Target, a YchJ family protein from Treponema socranskii (possibly a single domain): MTNEKIDMCPCGSGKKYADCCEPVITGKTKAATAEALMRARYTAYVVHEIDFIVNTCKEGEGRGDIDRKATEDWSNQSVWHGLKILRTEKGAAGDTEGIVEFEADYTRHGLRDKHHETAAFEKTDGEWL

Starting binder, a nanobody: QVQLVESGGGLVQAGGSLRLSCAASGSTISGYYAGWYRQAPGKERELVAAISASRGSTYYADSVKGRFTISRDNAKNTVYLQMNSLKPEDTAVYYCAAESPFSGKYYWGQGTQVTVSS

Predicted structure:
């Protein structure tokens, strides 16, 4: 079976996928920072790891079969062109809160666009969400 | 948080037209991928039309191309669906959505019924 090789991490960190987001997405390690979680969530959209995306959402928001399906559709129907981390505020390994401002560049249904967001993250029981 | 309210549905004869409105409140949706979905009884919800966040690029399902037009008025924080040449198979509840995948935030309206009689 061919190994669908992603050499450089899609998140744009400059690291190899195996040394950046893959361990986080597969559960081998936990994201150490809010930024690391954001990079892993973006990469999970690229590699279609839907469970990781859903399991790292805050509880209660976007839940239900409809929201999971919307997430699957976004991941599967989009061509992802890149992620830019614009700034972070807190979110270091010793923090319990963090802000990551980012842009994700994509094409979905033939529509090229950029998603810009300032996302808030919280660390609960040692895990960023 | 964004709240979406659809309006403009109703009963219409085949060949007629309706214009659906999706008014957003709470926050602007100008930065969101916006879409109209529909769901007929016993069927899965399907995307009918979508409009890009940054500029007015549009998508339409094959079943509605040439008949439906999605548009956005950012000043009014509102998304529209113009439905022309309606057919009985267009009968469904129509839902407006504003979608932000990375935060896992998908805002849905409560839906508006469109019924097309022969």
């Amino acid at each position: 079976m061919t190994n669908e090789k992603i050499d450089m991490c899609p998140c744009g960190s400059g690291k190899k996928y195996a040394d950046c987001c893959e361990p986080v997405i597969t559960g081998k390690t936990k994201a150490a920072t809010a930024e690391a979680l954001m990079r892993a969530r973006y990469t999970a959209y690229v590699v279609h790891e839907i469970d990781f995306i859903v399991n790292t959402c805050k509880e209660g928001e976007g839940r239900g079969d409809i929201d999971r399906k919307a997430t699957e559709d976004w991941s599967n129907q989009s061509v992802w062109h890149g992620l830019k981390i614009l700034r972070t505020e807190k979110g270091a390994a010793g923090d319990t809160e963090g802000i990551v401002e980012f842009e994700a560049d994509y094409t979905r249904h033939g529509l090229r666009d950029k998603h810009h967001e300032t996302a808030a993250f919280e660390k609960t029981d040692g895990e960023w969400l | 948080q964004v709240q979406l309210v659809e309006s403009g549905g109703g009963l219409v004869q085949a060949g007629g037209s309706l214009r659906l409105s999706c008014a957003a409140s709470g926050s602007t949706i100008s930065g969101y991928y916006a879409g109209w979905y529909r769901q007929a009884p016993g069927k899965e919800r399907e995307l009918v039309a979508a409009i890009s966040a940054s500029r007015g690029s549009t998508y339409y399902a094959d079943s509605v191309k040439g008949r439906f037009t999605i548009s956005r008025d950012n000043a009014k924080n509102t998304v529209y669906l113009q439905m022309n040449s309606l057919k009985p198979e267009d009968t469904a509840v129509y839902y407006c959505a504003a979608e932000s995948p990375f935060s896992g935030k998908y805002y849905w309206g409560q839906g508006t019924q469109v019924t097309v009689s022969s």

The site spans target helices carrying R41, Y42, Y45, D67, T71 and W74, strands carrying F102, R108, L111, D113, H115 and E117, and nearby loops. Numbering is sequential along each chain and follows no antibody scheme. All structures and binding outcomes here come from computation, and none from experiment. Each candidate is made from and compared with the parent sequence, the best design so far.

S103->H, in CDR3, leaves predicted binding about the same. The serine hydrogen-bonds to target E117, while the histidine rests against it, apparently an even trade. The mutation is not kept.

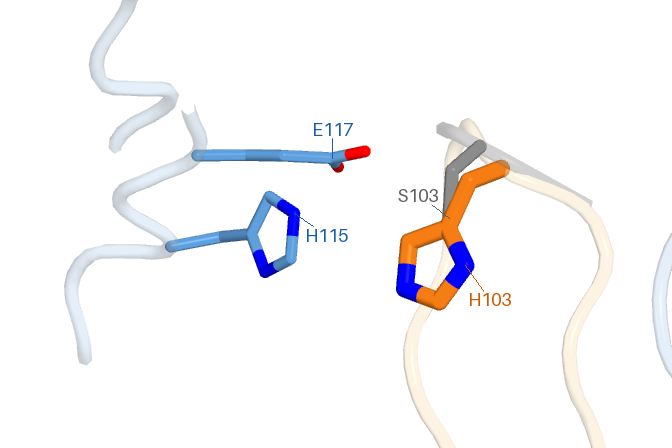
S103->H beside target H115 and E117, with the old side chain in gray, the new one in orange and target residues in blue. Throughout, dashed lines are the polar contacts of just the one model drawn; the text counts only contacts that most of the models share.

F102->V/Y106->A is predicted to bind more weakly and is dropped. In the parent sequence, binder F102 fills a largely aromatic pocket of target M38, Y42, Y45, W80, F102, A104 and H115. Binder Y106, also in CDR3, lies along target D67, A70 and W74 and hydrogen-bonds to T71. Removing both rings plausibly costs packing, but the candidate cannot be placed reliably on the target, and neither mutation is isolated.

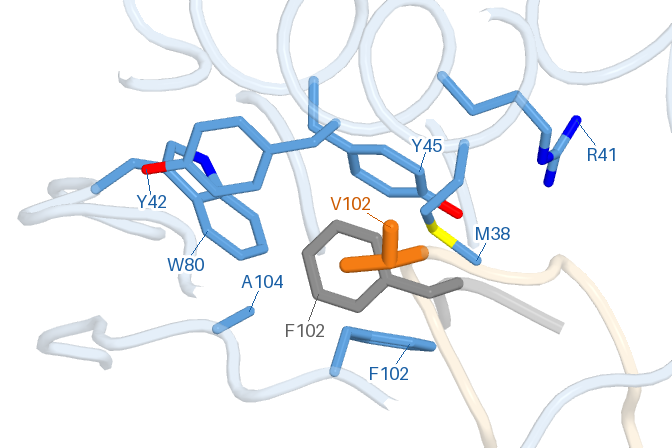
Binder F102->V among target M38, Y42, Y45, W80 and F102.

Y59->M, in CDR2, makes no appreciable difference to predicted binding. The tyrosine touches target H109, and the flexible methionine reaches both H109 and L111. A ring seems unnecessary here, but with no gain Y59 stays.

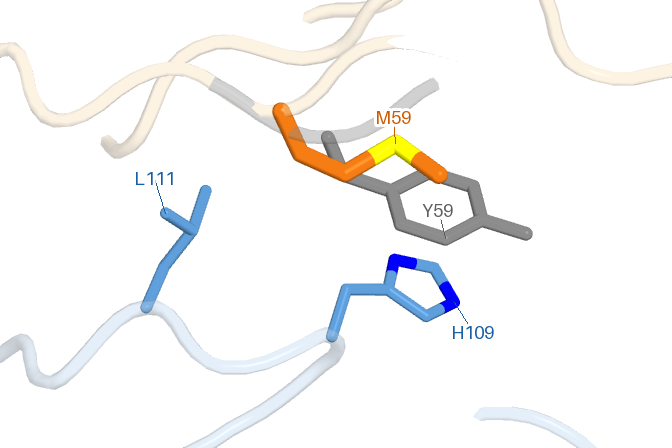
Y59->M with target H109 and L111.

With S103->R, predicted binding is essentially unchanged. The hydrogen bond to target E117 gives way to packing and a salt bridge, while binder framework residue W108 loses contact with target I66. Pairing the charges brings no net benefit, and S103 remains.

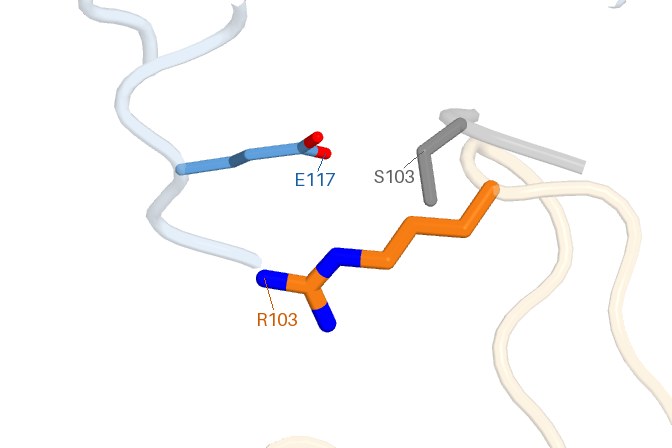
S103->R next to target E117.

S52->T/S57->L, both in CDR2, is predicted to bind more tightly. Binder S52 only touches target D113, whereas threonine also hydrogen-bonds to it and reaches L111. At binder position 57, leucine keeps the contact with target L111 and offers it a larger nonpolar surface. Nearby, the binder's R55 backbone gains a hydrogen bond to D113, its A53 and S54 each lose one, and its Y33 leaves target R108. Better cover of L111 may explain the gain, though neither mutation can be credited alone. This candidate becomes the parent sequence.

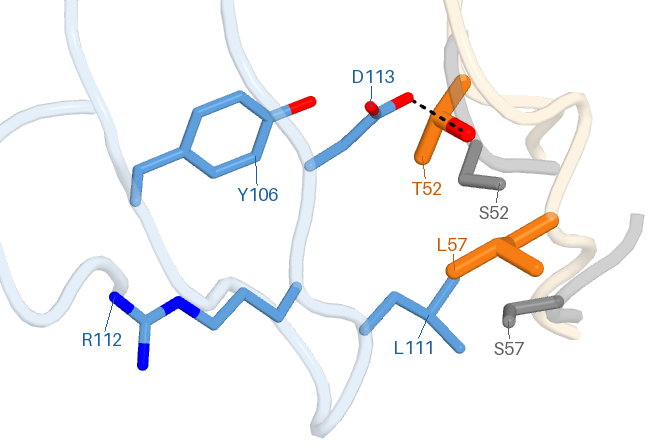
S52->T/S57->L alongside target L111, R112 and D113.

G104->S, in CDR3, is predicted to bind about as tightly as the new parent sequence. Glycine only grazes target R41, C57, E61 and G62. Serine adds a hydrogen bond to R41, and binder S100 gains one to target H115. These bonds may merely repay the cost of taking polar groups out of water. The mutation is set aside.

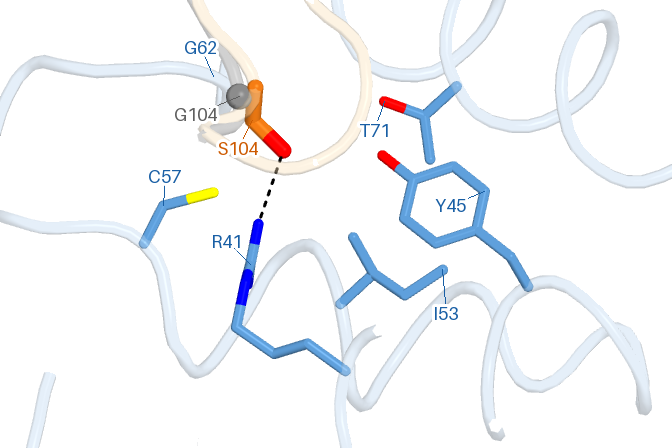
G104->S near target R41, C57 and G62.

For F102->W/Y106->K, the prediction is weaker binding. Tryptophan retains the phenylalanine's pocket contacts and adds packing against target R41. Lysine keeps only target A70, giving up the tyrosine's contacts with D67 and T71. Despite some new packing elsewhere, binder P101 stops packing against target Y45, binder S103 loses its bond to E117, and binder W108 leaves I66. Crowding in the pocket, poorer cover of the helix or both could be responsible. Neither mutation is retained.

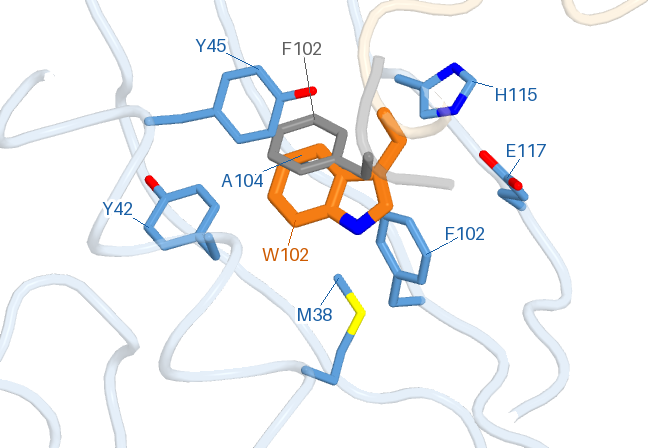
Binder F102->W with target M38, Y42, Y45, F102 and H115.

G104->I has little effect on predicted binding. Where glycine makes only glancing contact, isoleucine settles against target I53 and C57. Binder Y33 and Y59 also pick up target R108 and L111, respectively. The contacts do not explain why this added packing gives no advantage, and the parent sequence stands.

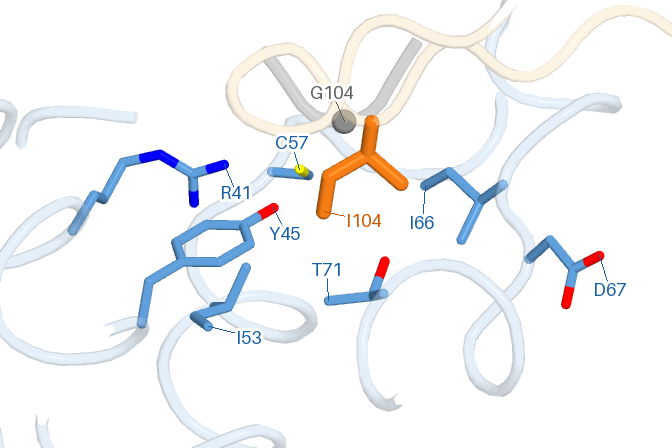
G104->I amid target R41, I53, C57 and I66.

E99->Y, in CDR3, is predicted to bind far more weakly and is discarded. The glutamate hydrogen-bonds to target W74 and forms a salt bridge with R108. No reliable arrangement of the complex emerges with tyrosine, so its contacts are unknown. The likely inference is that a bulky, neutral ring cannot replace a carboxylate between these two donors.

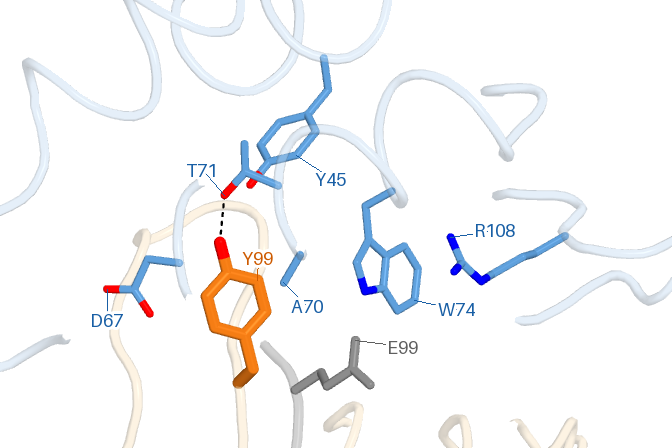
E99->Y with target Y45, W74 and R108.

The candidate carrying F102->L is predicted to bind more tightly. Leucine still meets target Y42, Y45, W80 and F102, though no longer M38, A104 or H115. Its backbone keeps the hydrogen bond to target R41 and adds one to Y45. Binder S100 gains a bond to target H115, while binder T52 loses contact with L111. A somewhat smaller hydrophobic side chain may let the loop seat better, even with fewer pocket neighbours. L102 joins the parent sequence.

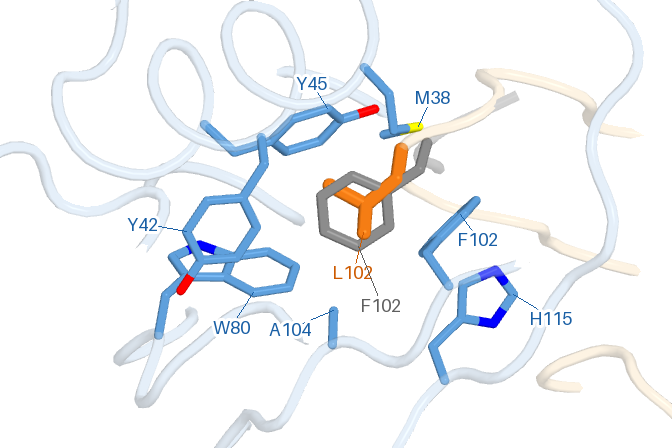
Binder F102->L surrounded by target Y42, Y45, W80, F102 and H115.

G104->V tightens predicted binding and is carried forward. Glycine just brushes target R41, Y45 and G62, whereas valine rests on C57. Binder Y106 gains a hydrogen bond to the backbone of target T71, and binder L102 loses contact with W80. A compact nonpolar group seems to suit this spot. However, isoleucine also reaches C57 without benefit, and both it and serine are tested with binder F102 still present, so the difference could reflect the side chain or the surrounding loop.

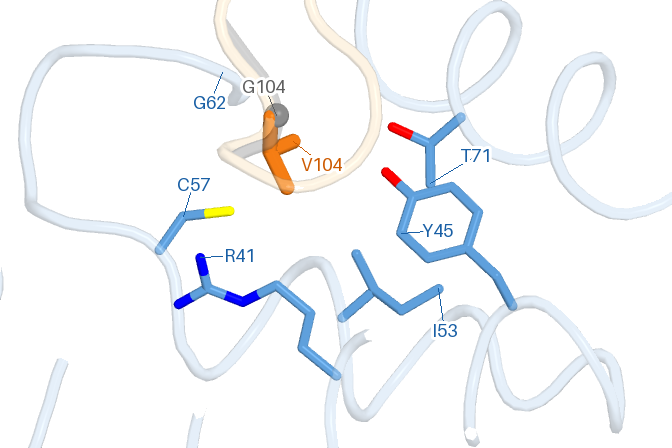
G104->V near target R41, Y45, C57 and G62.

With Y106->N, the nanobody is predicted to bind much more weakly. The tyrosine covers target D67, A70 and T71 and hydrogen-bonds to both the side chain and backbone of T71. Asparagine scarcely reaches A70, and although binder L102 regains target W80, that does not compensate. The small amide appears too short to engage this helix, so the tyrosine stays.

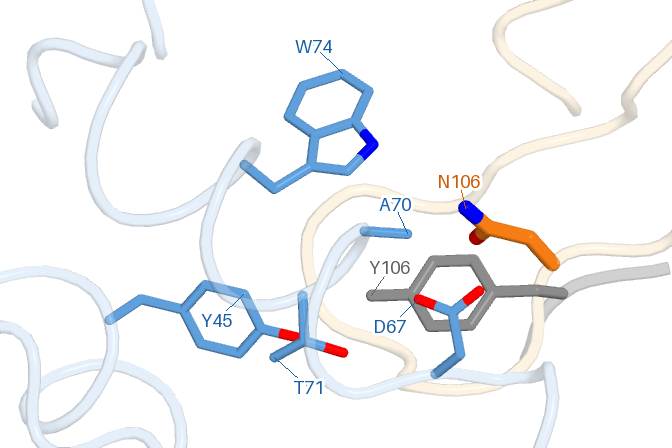
Binder Y106->N facing target D67, A70, T71 and W74.

L57->D/P101->M weakens predicted binding by a large margin. Aspartate still touches target L111, but sets a charge against a nonpolar side chain. In CDR3, proline lies against target Y45, W74 and H115, with a backbone hydrogen bond to Y45. Methionine extends into the pocket to target M38, W80, F102 and A104, and its backbone bonds to R41 and E117 instead. The binder shifts, its Y33 leaves target W74, and the CDR2 hydrogen bonds rearrange. Either mutation could drive the loss, and both are dropped.

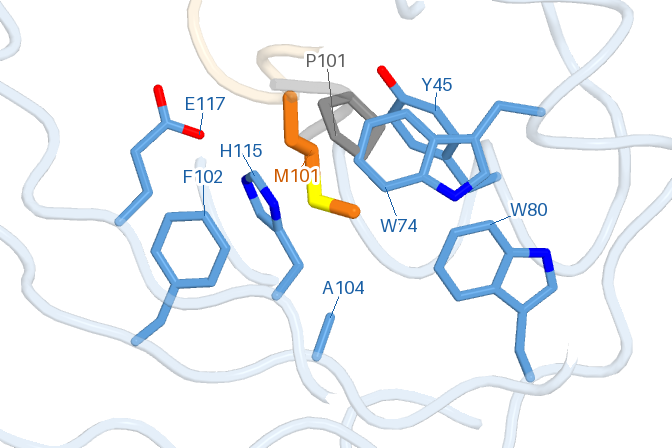
P101->M with target Y45, W74, W80, F102 and H115.

S100->N/P101->A is predicted to bind far more weakly than the parent sequence, which is retained. Asparagine preserves the serine's hydrogen bonds to target H115 and E117. Alanine keeps the proline's contacts with target Y45 and W74 but not H115. Binder W108 loses its bond to target D67, while other contacts form, including a salt bridge from binder E99 to R108. These modest changes hardly explain so large a drop. Proline's rigidity may matter, although it is never replaced on its own.

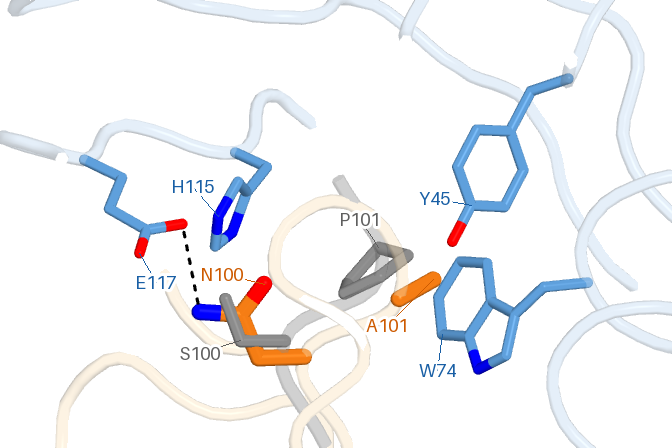
S100->N/P101->A beside target Y45, W74, H115 and E117.

Y33->N, in CDR1, gives much weaker predicted binding and is not adopted. Both residues touch target W74, and asparagine adds a hydrogen bond to target Y106. Meanwhile the binder's own Y106 gains a bond to target Y45 but loses its packing against T71 and its bond to that residue's backbone. The new polar contacts probably cannot make up for losing a broad ring beside W74 and disturbing the helix contact.

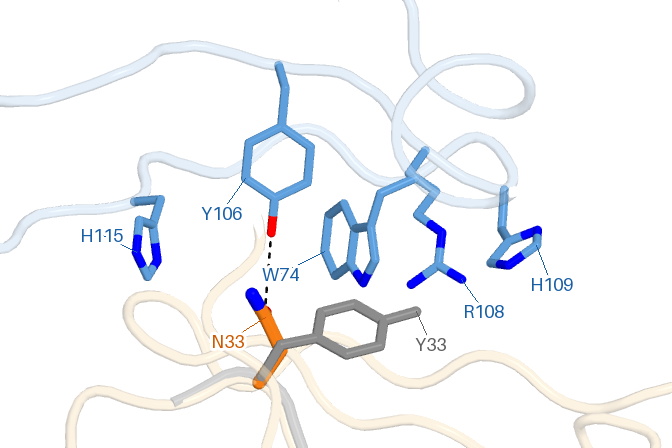
Y33->N with target W74, Y106, R108 and H109.

The best design overall carries S52->T/S57->L/F102->L/G104->V. Its interface is modelled with confidence, and it is predicted to bind far more tightly than the starting nanobody.

Final sequence: QVQLVESGGGLVQAGGSLRLSCAASGSTISGYYAGWYRQAPGKERELVAAITASRGLTYYADSVKGRFTISRDNAKNTVYLQMNSLKPEDTAVYYCAAESPLSVKYYWGQGTQVTVSS

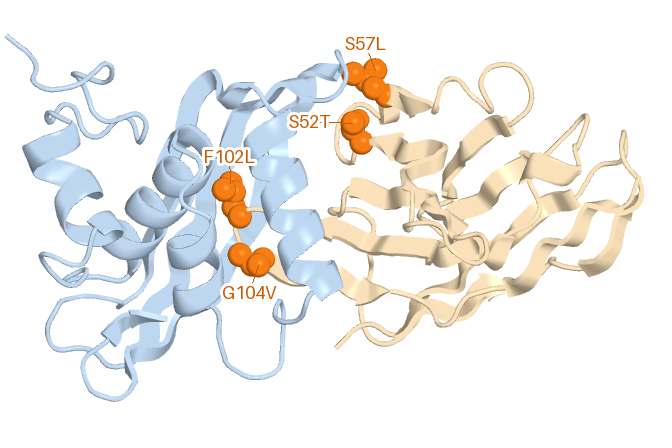
The final complex, with the target in pale blue, the binder in pale orange and side chains that differ from the start as orange spheres.

Against this target, the predictions favor an interface centred on CDR3: leucine at binder position 102 in the aromatic pocket, valine at 104 against target C57, tyrosine at 106 along the T71 helix, and glutamate at 99 by target W74, joined there by CDR1's tyrosine at 33. In CDR2 they favor T52 and L57 as a pair, facing target D113 and L111. Keeping binder S100 and P101 is also favored, on evidence from paired mutations only, while positions 59 and 103 tolerate the replacements tried. The predictions disfavor short polar residues in place of the tyrosines at 33 and 106, a bulky neutral ring at 99, and, less certainly, a charge at 57 or valine or tryptophan at 102.